# Mutational analysis of a minibinder designed against Exiguobacterium glutaredoxin 2

Target, glutaredoxin 2 from Exiguobacterium: MMPSKEHTTLTLYSRPGCTLCEEAAFLLDFVLDEFPDWTFEEVNIEEDAALSLRFLYEIPVVMHQSEIWSYGKFETETIRNRLLEKS

Starting binder: NEEEKLKKKIEKEEKKIEKKLDKVAKKLGMSKRQKRSLRRMAKFLARIARSVGILEKFERAVEEHSGAASPRAFITAILETPFRLKEEAEAAAQ

The two are predicted to dock like this:
């Protein structure tokens, strides 16, 4: 039985018009090219008041399950190291 | 009105870049994720652009590296370009 997809899916919390979020998205795609079993999904925090309250000042936020791996300026090496630890 | 004209120029240049990226992607046999990464770079630059010049510089970088040996070599070669162009635009605004 293959592992659950959620074990290899990251969540990028963002909003429209967020320049740092756009930057994080293309850097995350680039990093995940090295990890073909992994993918990410974008979540627009403006569509959920609870998410906005939680993340408004922290976006872009990269999360794996319930653990924040990165917030604010995307750090490629931080994400790559976390992925290597899970490999 | 002037802002709308600038937005249309930027959109036109962004689409021109996407066509060039599609040609490079086909030539090198890029994956869907690799193609998406390149399109996201173009969209990022279009969002921060205050003139078409930033996009024209990125277009030239795409052309300069179009002879890369592999998809990874191409992407690696142009990866820092959006950041360099963003920094140049911010410095010029001070």
């Amino acid at each position: 039985m293959m592992p659950s997809k959620e074990h290899t899916t990251l969540t990028l919390y963002s909003r429209p018009g967020c320049t740092l979020c756009e930057e994080a998205a293309f850097l995350l795609d680039f990093v995940l090219d090295e990890f073909p079993d992994w993918t990410f999904e974008e979540v627009n925090i403006e569509e959920d008041a609870a998410l906005s309250l939680r993340f408004l000042y922290e976006i872009p936020v990269v999360m794996h399950q319930s653990e924040i791996w990165s917030y604010g300026k995307f750090e490629t090496e931080t994400i790559r190291n976390r992925l290597l630890e899970k490999s | 009105n002037e802002e709308e004209k600038l937005k249309k120029k930027i959109e036109k240049e962004e689409k021109k870049i996407e066509k060039k990226l599609d040609k490079v992607a086909k030539k090198l046999g890029m994956s869907k994720r690799q193609k998406r990464s390149l399109r996201r770079m173009a969209k990022f630059l279009a969002r921060i652009a205050r003139s078409v010049g930033i996009l024209e510089k990125f277009e030239r970088a795409v052309e300069e590296h179009s002879g890369a040996a592999s998809p990874r070599a191409f992407i690696t070669a142009i990866l820092e370009t959006p950041f360099r162009l963003k920094e140049e635009a911010e410095a010029a605004a001070q």

All structures and outcomes here are computed, so every statement about binding is a prediction and none is a measurement.

Round 1. The mutation p.Ser31Met replaces a binder loop residue that only grazes target Asp33. The variant ranks worse than the starting design, which remains the running best. It cannot be placed reliably on the target. A long hydrophobic side chain may suit this acidic edge poorly, but so faint an original contact explains little.

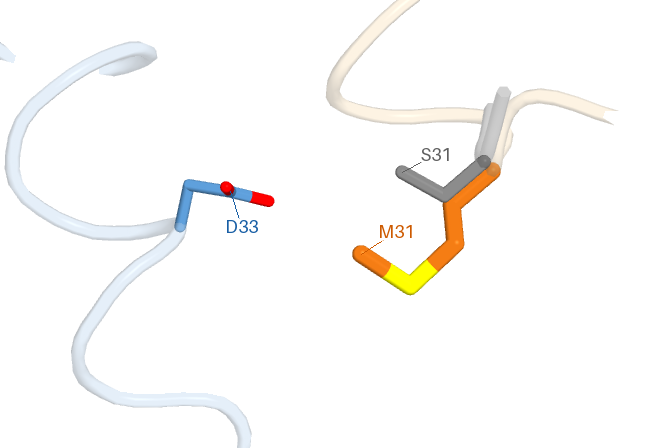
Close-up of p.Ser31Met near target Asp33, with the old side chain in gray, the new one in orange and target residues in blue. These views use one predicted model apiece and draw its polar contacts as dashes; the text goes by what most predictions agree on, which may be fewer bonds.

Round 2. The mutations p.Arg40Gly, p.Arg47Gln and p.Phe83Val are made together. In binder helix 2, Arg40 lies against target Ala25 and Phe26 and forms salt bridges with Asp29 and Glu42, while Arg47 touches target Gly17 and pairs with Glu22. Phe83, in helix 4, rests on target Glu23, Phe26 and Leu27. The combination ranks far worse and is dropped, with no dependable binding geometry. Losing both positive charge and aromatic surface is a likely cause, though the individual effects cannot be separated.

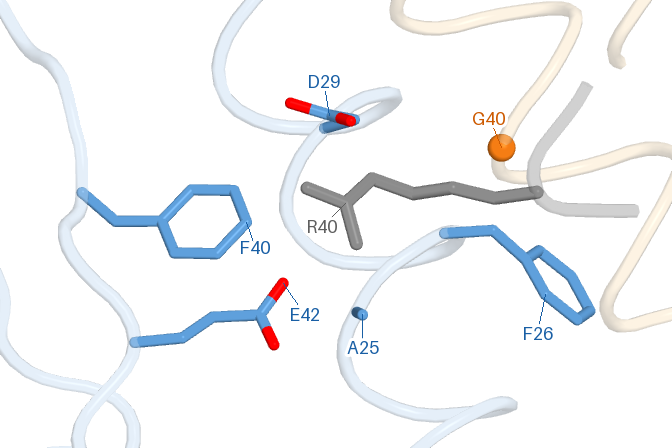
Close-up of p.Arg40Gly, laid onto the earlier design's pose, with target Ala25, Phe26, Asp29, Phe40 and Glu42.

Round 3. In binder helix 2, p.Met41Val shortens a side chain that contacts target Phe26. The result ranks worse, and Met41 stays. The modelled complex is uncertain. Valine may not reach the aromatic ring, and its β-branched shape is less suited to a helix.

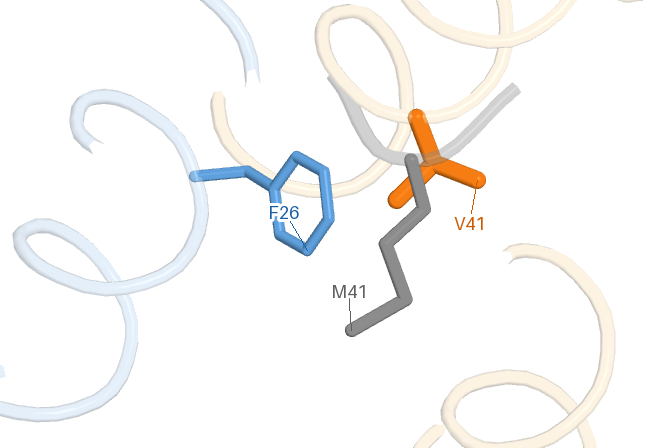
Close-up of p.Met41Val with target Phe26.

Round 4. The set p.Arg40Leu, p.Arg47Tyr and p.Phe83Ile replaces the binder arginines paired with target Asp29, Glu42 and Glu22, along with the ring beside target Phe26 and Leu27. This variant ranks far worse and is discarded. Its placement is unresolved. The new residues offer hydrophobic bulk, which probably cannot make up for the missing charges, but no single mutation can be blamed.

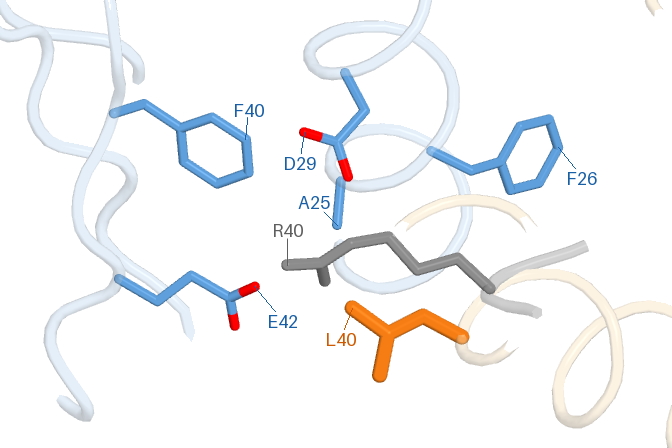
Close-up of p.Arg40Leu, laid onto the earlier design's pose, with target Ala25, Phe26, Asp29, Phe40 and Glu42.

Round 5. The mutation p.Ser37Gly removes a small side chain from binder helix 2 that brushes target Phe26, Asp29 and Phe30. The design ranks better and becomes the running best. Gly37 makes similarly faint contacts, but binder Leu38 and Met41 now reach target Phe30, while binder Arg72 loses its salt bridge to Glu34. Although glycine usually destabilizes a helix, here it may let the two helices settle closer together.

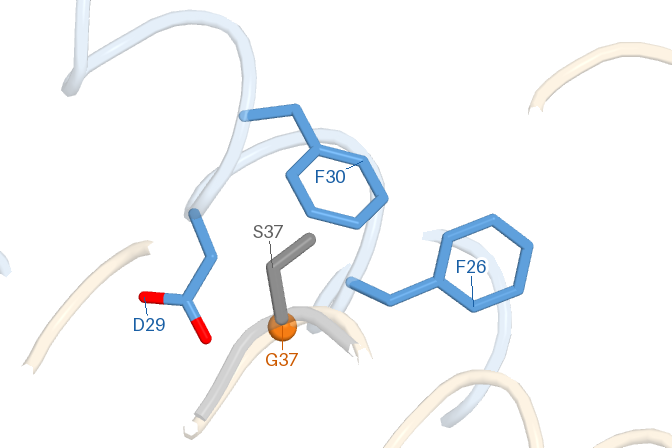
Close-up of p.Ser37Gly with target Phe26, Asp29 and Phe30.

Round 6. On the Gly37 background, p.Arg40Ala truncates the binder arginine that bridges target Asp29 and Glu42, lies against Ala25 and Phe26, and hydrogen bonds to the Ala25 backbone. Alanine ranks far worse and is rejected. No convincing complex emerges. Since alanine suits helices well, the loss points to the arginine's charge and reach.

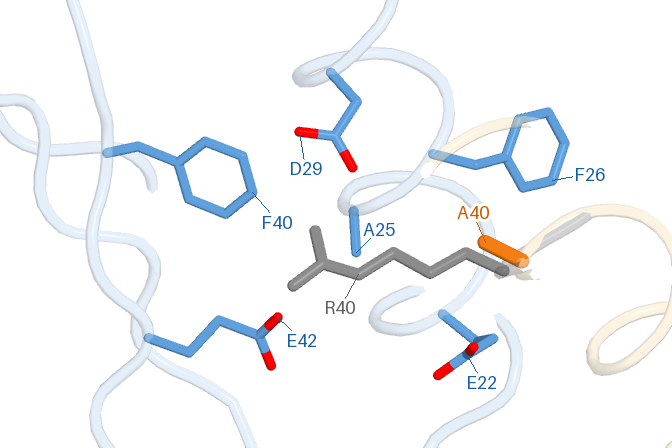
Close-up of p.Arg40Ala, laid onto the earlier design's pose, with target residues including Ala25, Phe26, Asp29 and Glu42.

Round 7. One helical turn earlier in the binder, p.Arg36Ile replaces another salt-bridge partner of target Asp29. The running best is kept, as the variant ranks far worse. Its position on the target is undefined. Isoleucine cannot pair with a carboxylate, and Arg40 alone appears insufficient at this acidic patch.

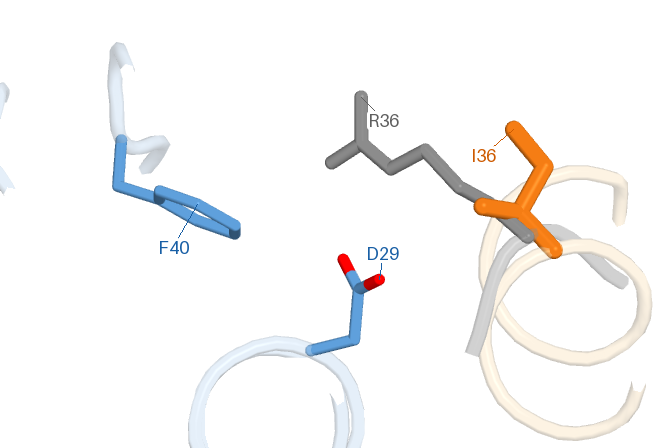
Close-up of p.Arg36Ile with target Asp29 and Phe40.

Round 8. With p.Met41Phe, an aromatic ring replaces the binder methionine that now touches both target Phe26 and Phe30. It ranks far worse, so methionine is retained. The prediction gives no trustworthy arrangement. Taken with the valine result, this suggests that the site needs a long, flexible side chain, and that hydrophobicity alone is not enough.

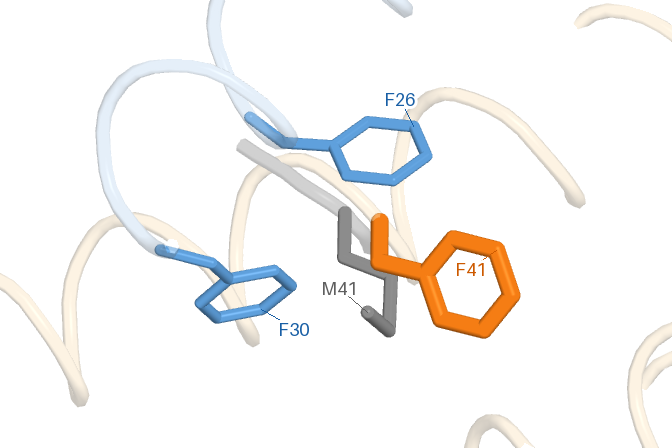
Close-up of p.Met41Phe with target Phe26 and Phe30.

Round 9. The mutation p.Arg40Lys keeps the charge of the binder residue that contacts target Ala25, Phe26, Asp29 and Glu42. Lysine ranks worse and is not carried forward. It still lies against Ala25 and Phe26 and pairs with Asp29, but loses the Glu42 salt bridge and the backbone hydrogen bond. Nearby contacts also shift: binder Ser31 gains a hydrogen bond to target Asp33, Arg72 loses its bridge to that residue, and Phe83 leaves target Phe26 and Leu27. Arginine's broad guanidinium group probably serves several partners at once in a way that lysine's amine cannot.

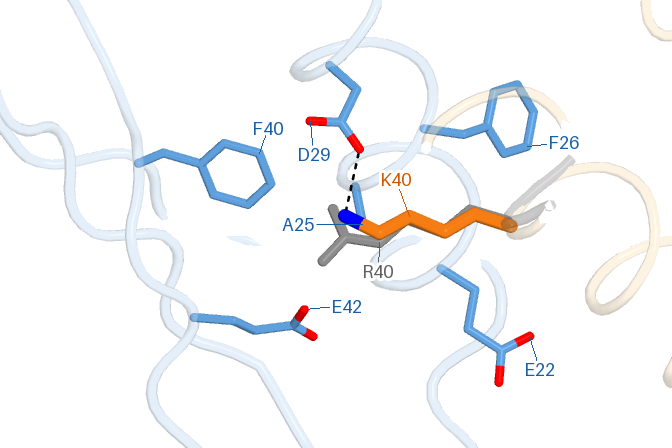
Close-up of p.Arg40Lys with target residues including Ala25, Phe26, Asp29 and Glu42.

Round 10. In binder helix 2, p.Phe44Glu replaces a ring lying across target Thr19, Glu23 and Phe26. The design ranks far worse and is set aside, without a credible docked structure. Glutamate gives up the aromatic surface and would bring negative charge close to target Glu22 and Glu23, both plausible penalties.

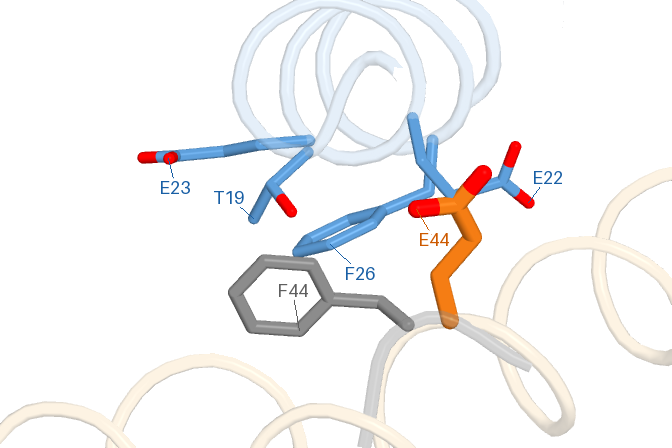
Close-up of p.Phe44Glu, laid onto the earlier design's pose, with target Thr19, Glu22, Glu23 and Phe26.

Round 11. Now made alone, p.Arg40Gly removes the binder side chain that spans target Ala25, Phe26, Asp29 and Glu42. This variant ranks far worse, and Arg40 stays. The binding mode is indeterminate. The mutation could therefore account for much of the loss in round 2, although that does not show the other mutations there to be harmless.

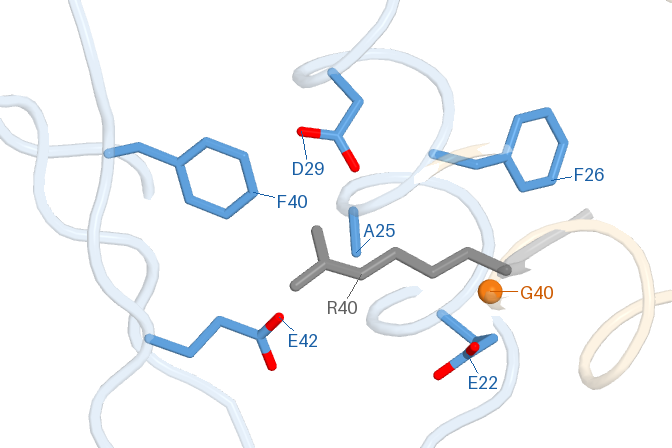
Close-up of p.Arg40Gly, laid onto the earlier design's pose, with target residues including Ala25, Phe26, Asp29 and Glu42.

Round 12. Further along binder helix 2, p.Arg47Met replaces an arginine that touches target Thr19 and forms a salt bridge with Glu22. The variant ranks far better, and Met47 joins Gly37 in the running best. Methionine fits against target Gly17, Thr19 and Glu22. Binder Lys43 takes over the Glu22 salt bridge, and the Gly37 backbone gains a hydrogen bond to target Asp29. A flexible nonpolar chain seems to suit the spot where the target's loop meets its helix, and the arginine's charge may be dispensable because a neighbor supplies one.

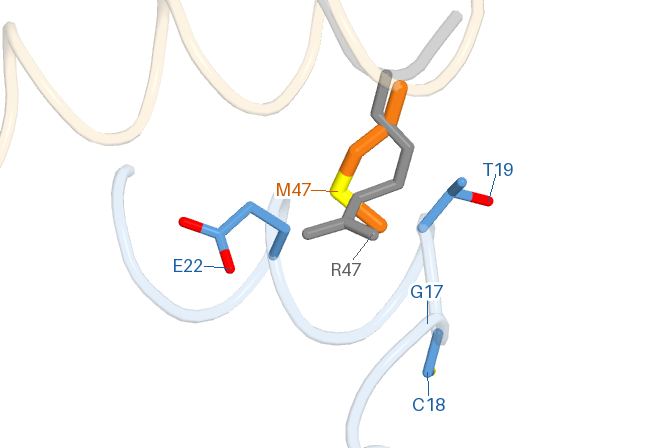
Close-up of p.Arg47Met with target Gly17, Cys18, Thr19 and Glu22.

Round 13. This round combines p.Arg33Val, p.Leu79Met and p.Phe83Met. Arg33, in binder helix 2, lies along target Asp29 and Leu32 and hydrogen bonds to the backbones of Leu32 and Trp38. In helix 4, Leu79 touches target Phe30, and Phe83 touches Glu23, Phe26 and Leu27. Together they rank far worse, and none is kept. The complex is poorly determined. Valine cannot make the arginine's hydrogen bonds, but altered packing by helix 4 could contribute too.

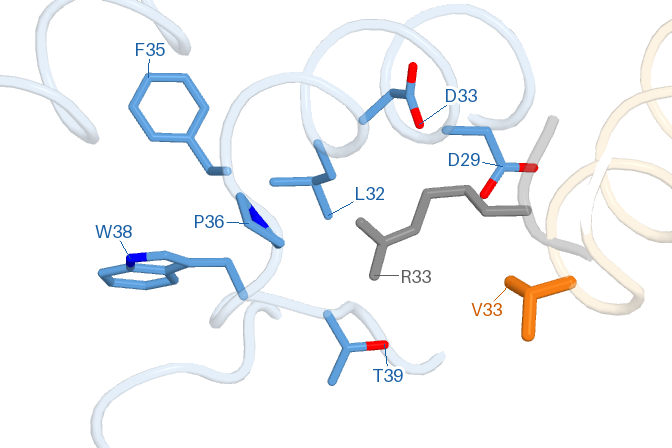
Close-up of p.Arg33Val, laid onto the earlier design's pose, with target residues including Asp29, Leu32, Asp33 and Trp38.

Round 14. The mutations p.Arg36His, p.Arg40Asp and p.Met47Leu all fall in binder helix 2. Both arginines pair with target Asp29, Arg40 also reaches Glu42, and Met47 covers target Gly17, Thr19 and Glu22. The set ranks far worse and is abandoned, with no reliable orientation predicted. Aspartate would face the target's carboxylates and histidine is mostly uncharged, which may be explanation enough. Leucine at position 47 cannot be judged separately.

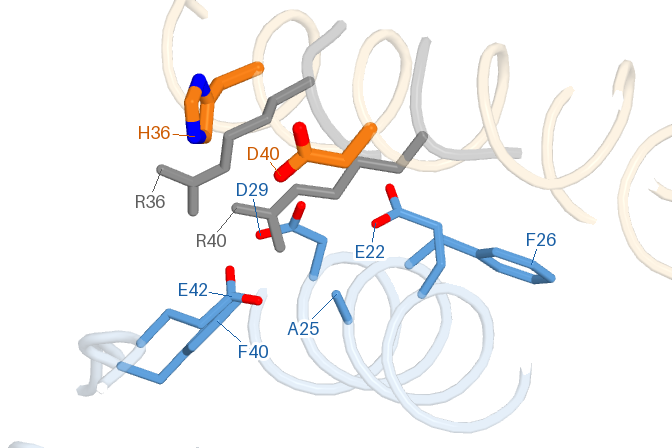
Close-up of p.Arg40Asp and p.Arg36His, laid onto the earlier design's pose, with target residues including Glu22, Phe26, Asp29 and Glu42.

Round 15. The next set is p.Val52Pro, p.Ile78Leu and p.Pro82Ala. Val52 in binder helix 3 and Ile78 in helix 4 have no persistent target contact, and Pro82 in helix 4 only skims target Phe26. This design ranks better, and all three mutations enter the running best. None of the new residues holds a contact with the target. Elsewhere, binder Phe44 gains target Glu22, Leu79 gains Phe26 and Lys86 forms a salt bridge with Glu23, while Phe83 loses Glu23 and Phe26. The benefit appears indirect. Removing a proline may regularize helix 4, but no variant isolates that effect.

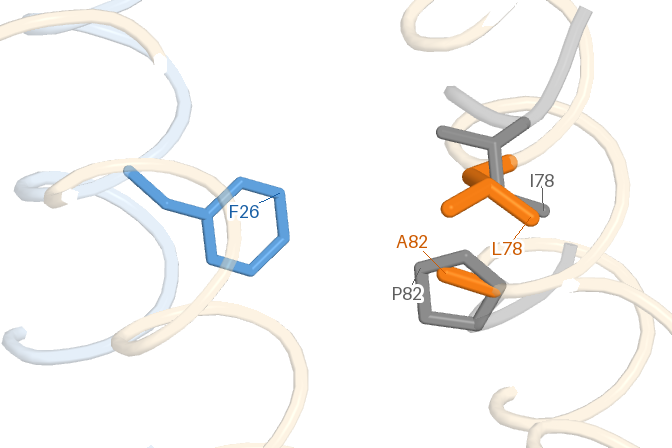
Close-up of p.Pro82Ala and p.Ile78Leu with target Phe26.

Round 16. Binder helix 2 receives p.Arg33Val, p.Arg40Trp and p.Phe44Ile. Arg33 bonds to the target backbone at Leu32 and Trp38, Arg40 now bridges target Glu22, Asp29 and Glu42, and Phe44 covers Thr19, Glu22, Glu23 and Phe26. The variant ranks far worse, leaving the running best unchanged. It finds no well-defined position. The loss of Arg40 fits the earlier results, so the costs of the other two mutations remain unknown.

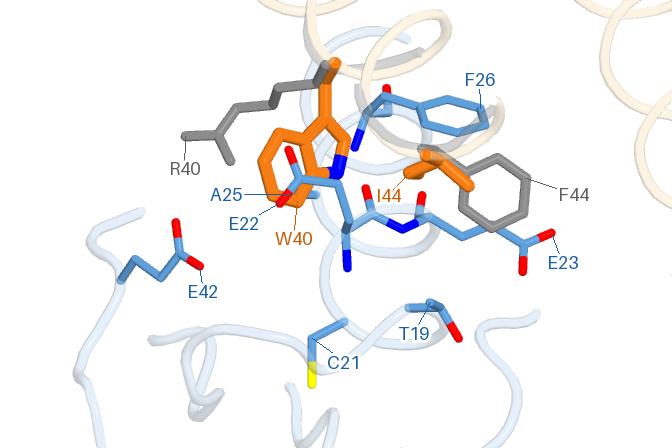
Close-up of p.Arg40Trp and p.Phe44Ile, laid onto the earlier design's pose, with target residues including Thr19, Glu22, Glu23, Phe26 and Glu42.

Round 17. In binder helix 4, p.Arg72His replaces an arginine that forms a salt bridge with target Asp33 and hydrogen bonds to its backbone. The two designs rank about the same, and Arg72 is retained. Histidine makes no lasting target contact. This peripheral salt bridge seems to add little, perhaps because it is exposed to solvent.

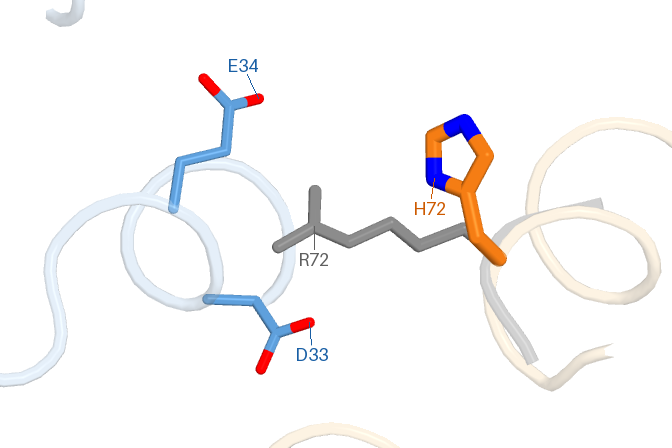
Close-up of p.Arg72His with target Asp33 and Glu34.

Round 18. The mutation p.Arg40Asn puts a short, neutral polar residue in place of the binder arginine that lies against target Ala25 and Phe26 and pairs with Glu22, Asp29 and Glu42. Asparagine ranks far worse and is not adopted. It keeps only the Phe26 contact. Polarity without length or positive charge appears inadequate here.

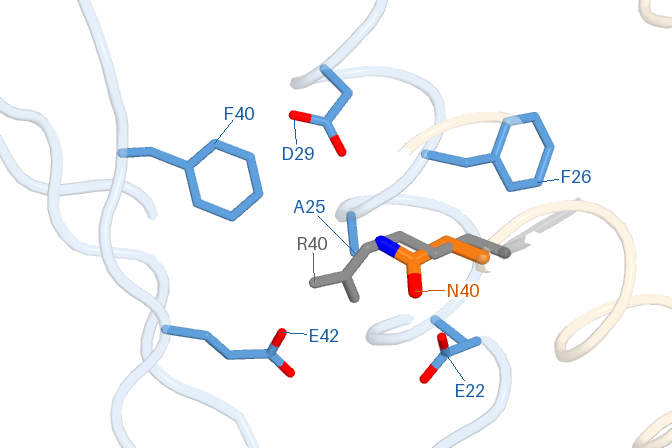
Close-up of p.Arg40Asn with target residues including Glu22, Ala25, Phe26, Asp29 and Glu42.

Round 19. In binder helix 2, p.Lys43Asp reverses the charge of a residue that lies against target Glu22 and forms a salt bridge with it. The variant ranks worse, so Lys43 stays. Aspartate still touches Glu22, but the like charges now sit close together, and their repulsion probably explains the decline.

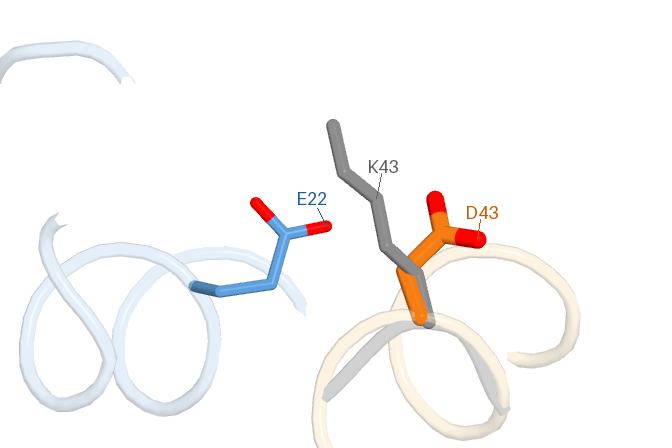
Close-up of p.Lys43Asp with target Glu22.

The best design overall is that of round 15, carrying p.Ser37Gly, p.Arg47Met, p.Val52Pro, p.Ile78Leu and p.Pro82Ala. It ranks far better than the starting design, and its interface is predicted with confidence.

Final binder: NEEEKLKKKIEKEEKKIEKKLDKVAKKLGMSKRQKRGLRRMAKFLAMIARSPGILEKFERAVEEHSGAASPRAFITALLETAFRLKEEAEAAAQ

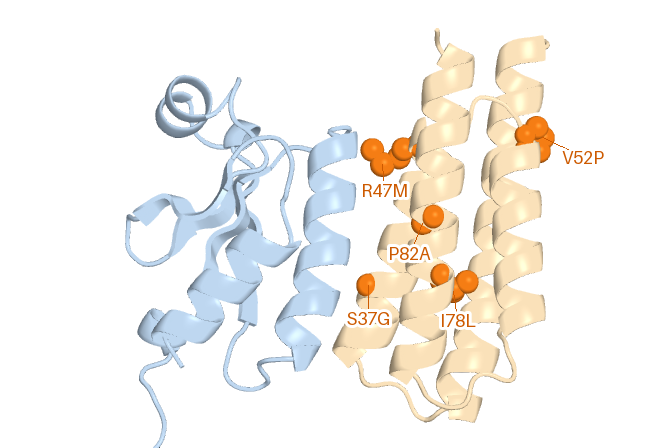
The whole final complex, with the target in pale blue, the binder in pale orange and the side chains that differ from the start as orange spheres.

The predictions favor a binder that covers target Phe26 and Phe30 with nonpolar side chains and meets the surrounding acids with positive charge. Helix 2 carries most of this interface. Arginine is preferred over every alternative tried at binder position 40, where it reaches target Glu22, Asp29 and Glu42, and Arg36 and Lys43 support it at Asp29 and Glu22. The nonpolar contacts favor flexible methionines at 41 and 47 and the ring of Phe44, with glycine at 37 apparently allowing a close approach. Binder Arg33 bonds to the target backbone, and Leu79 and Phe83 extend the hydrophobic patch, but these were changed only in combination, so their individual value is less certain. The salt bridge from Arg72 appears optional.

The predictions disfavor acidic residues at binder positions 40, 43 and 44, neutral replacements for Arg36 or Arg40, valine or phenylalanine at 41, and methionine at 31.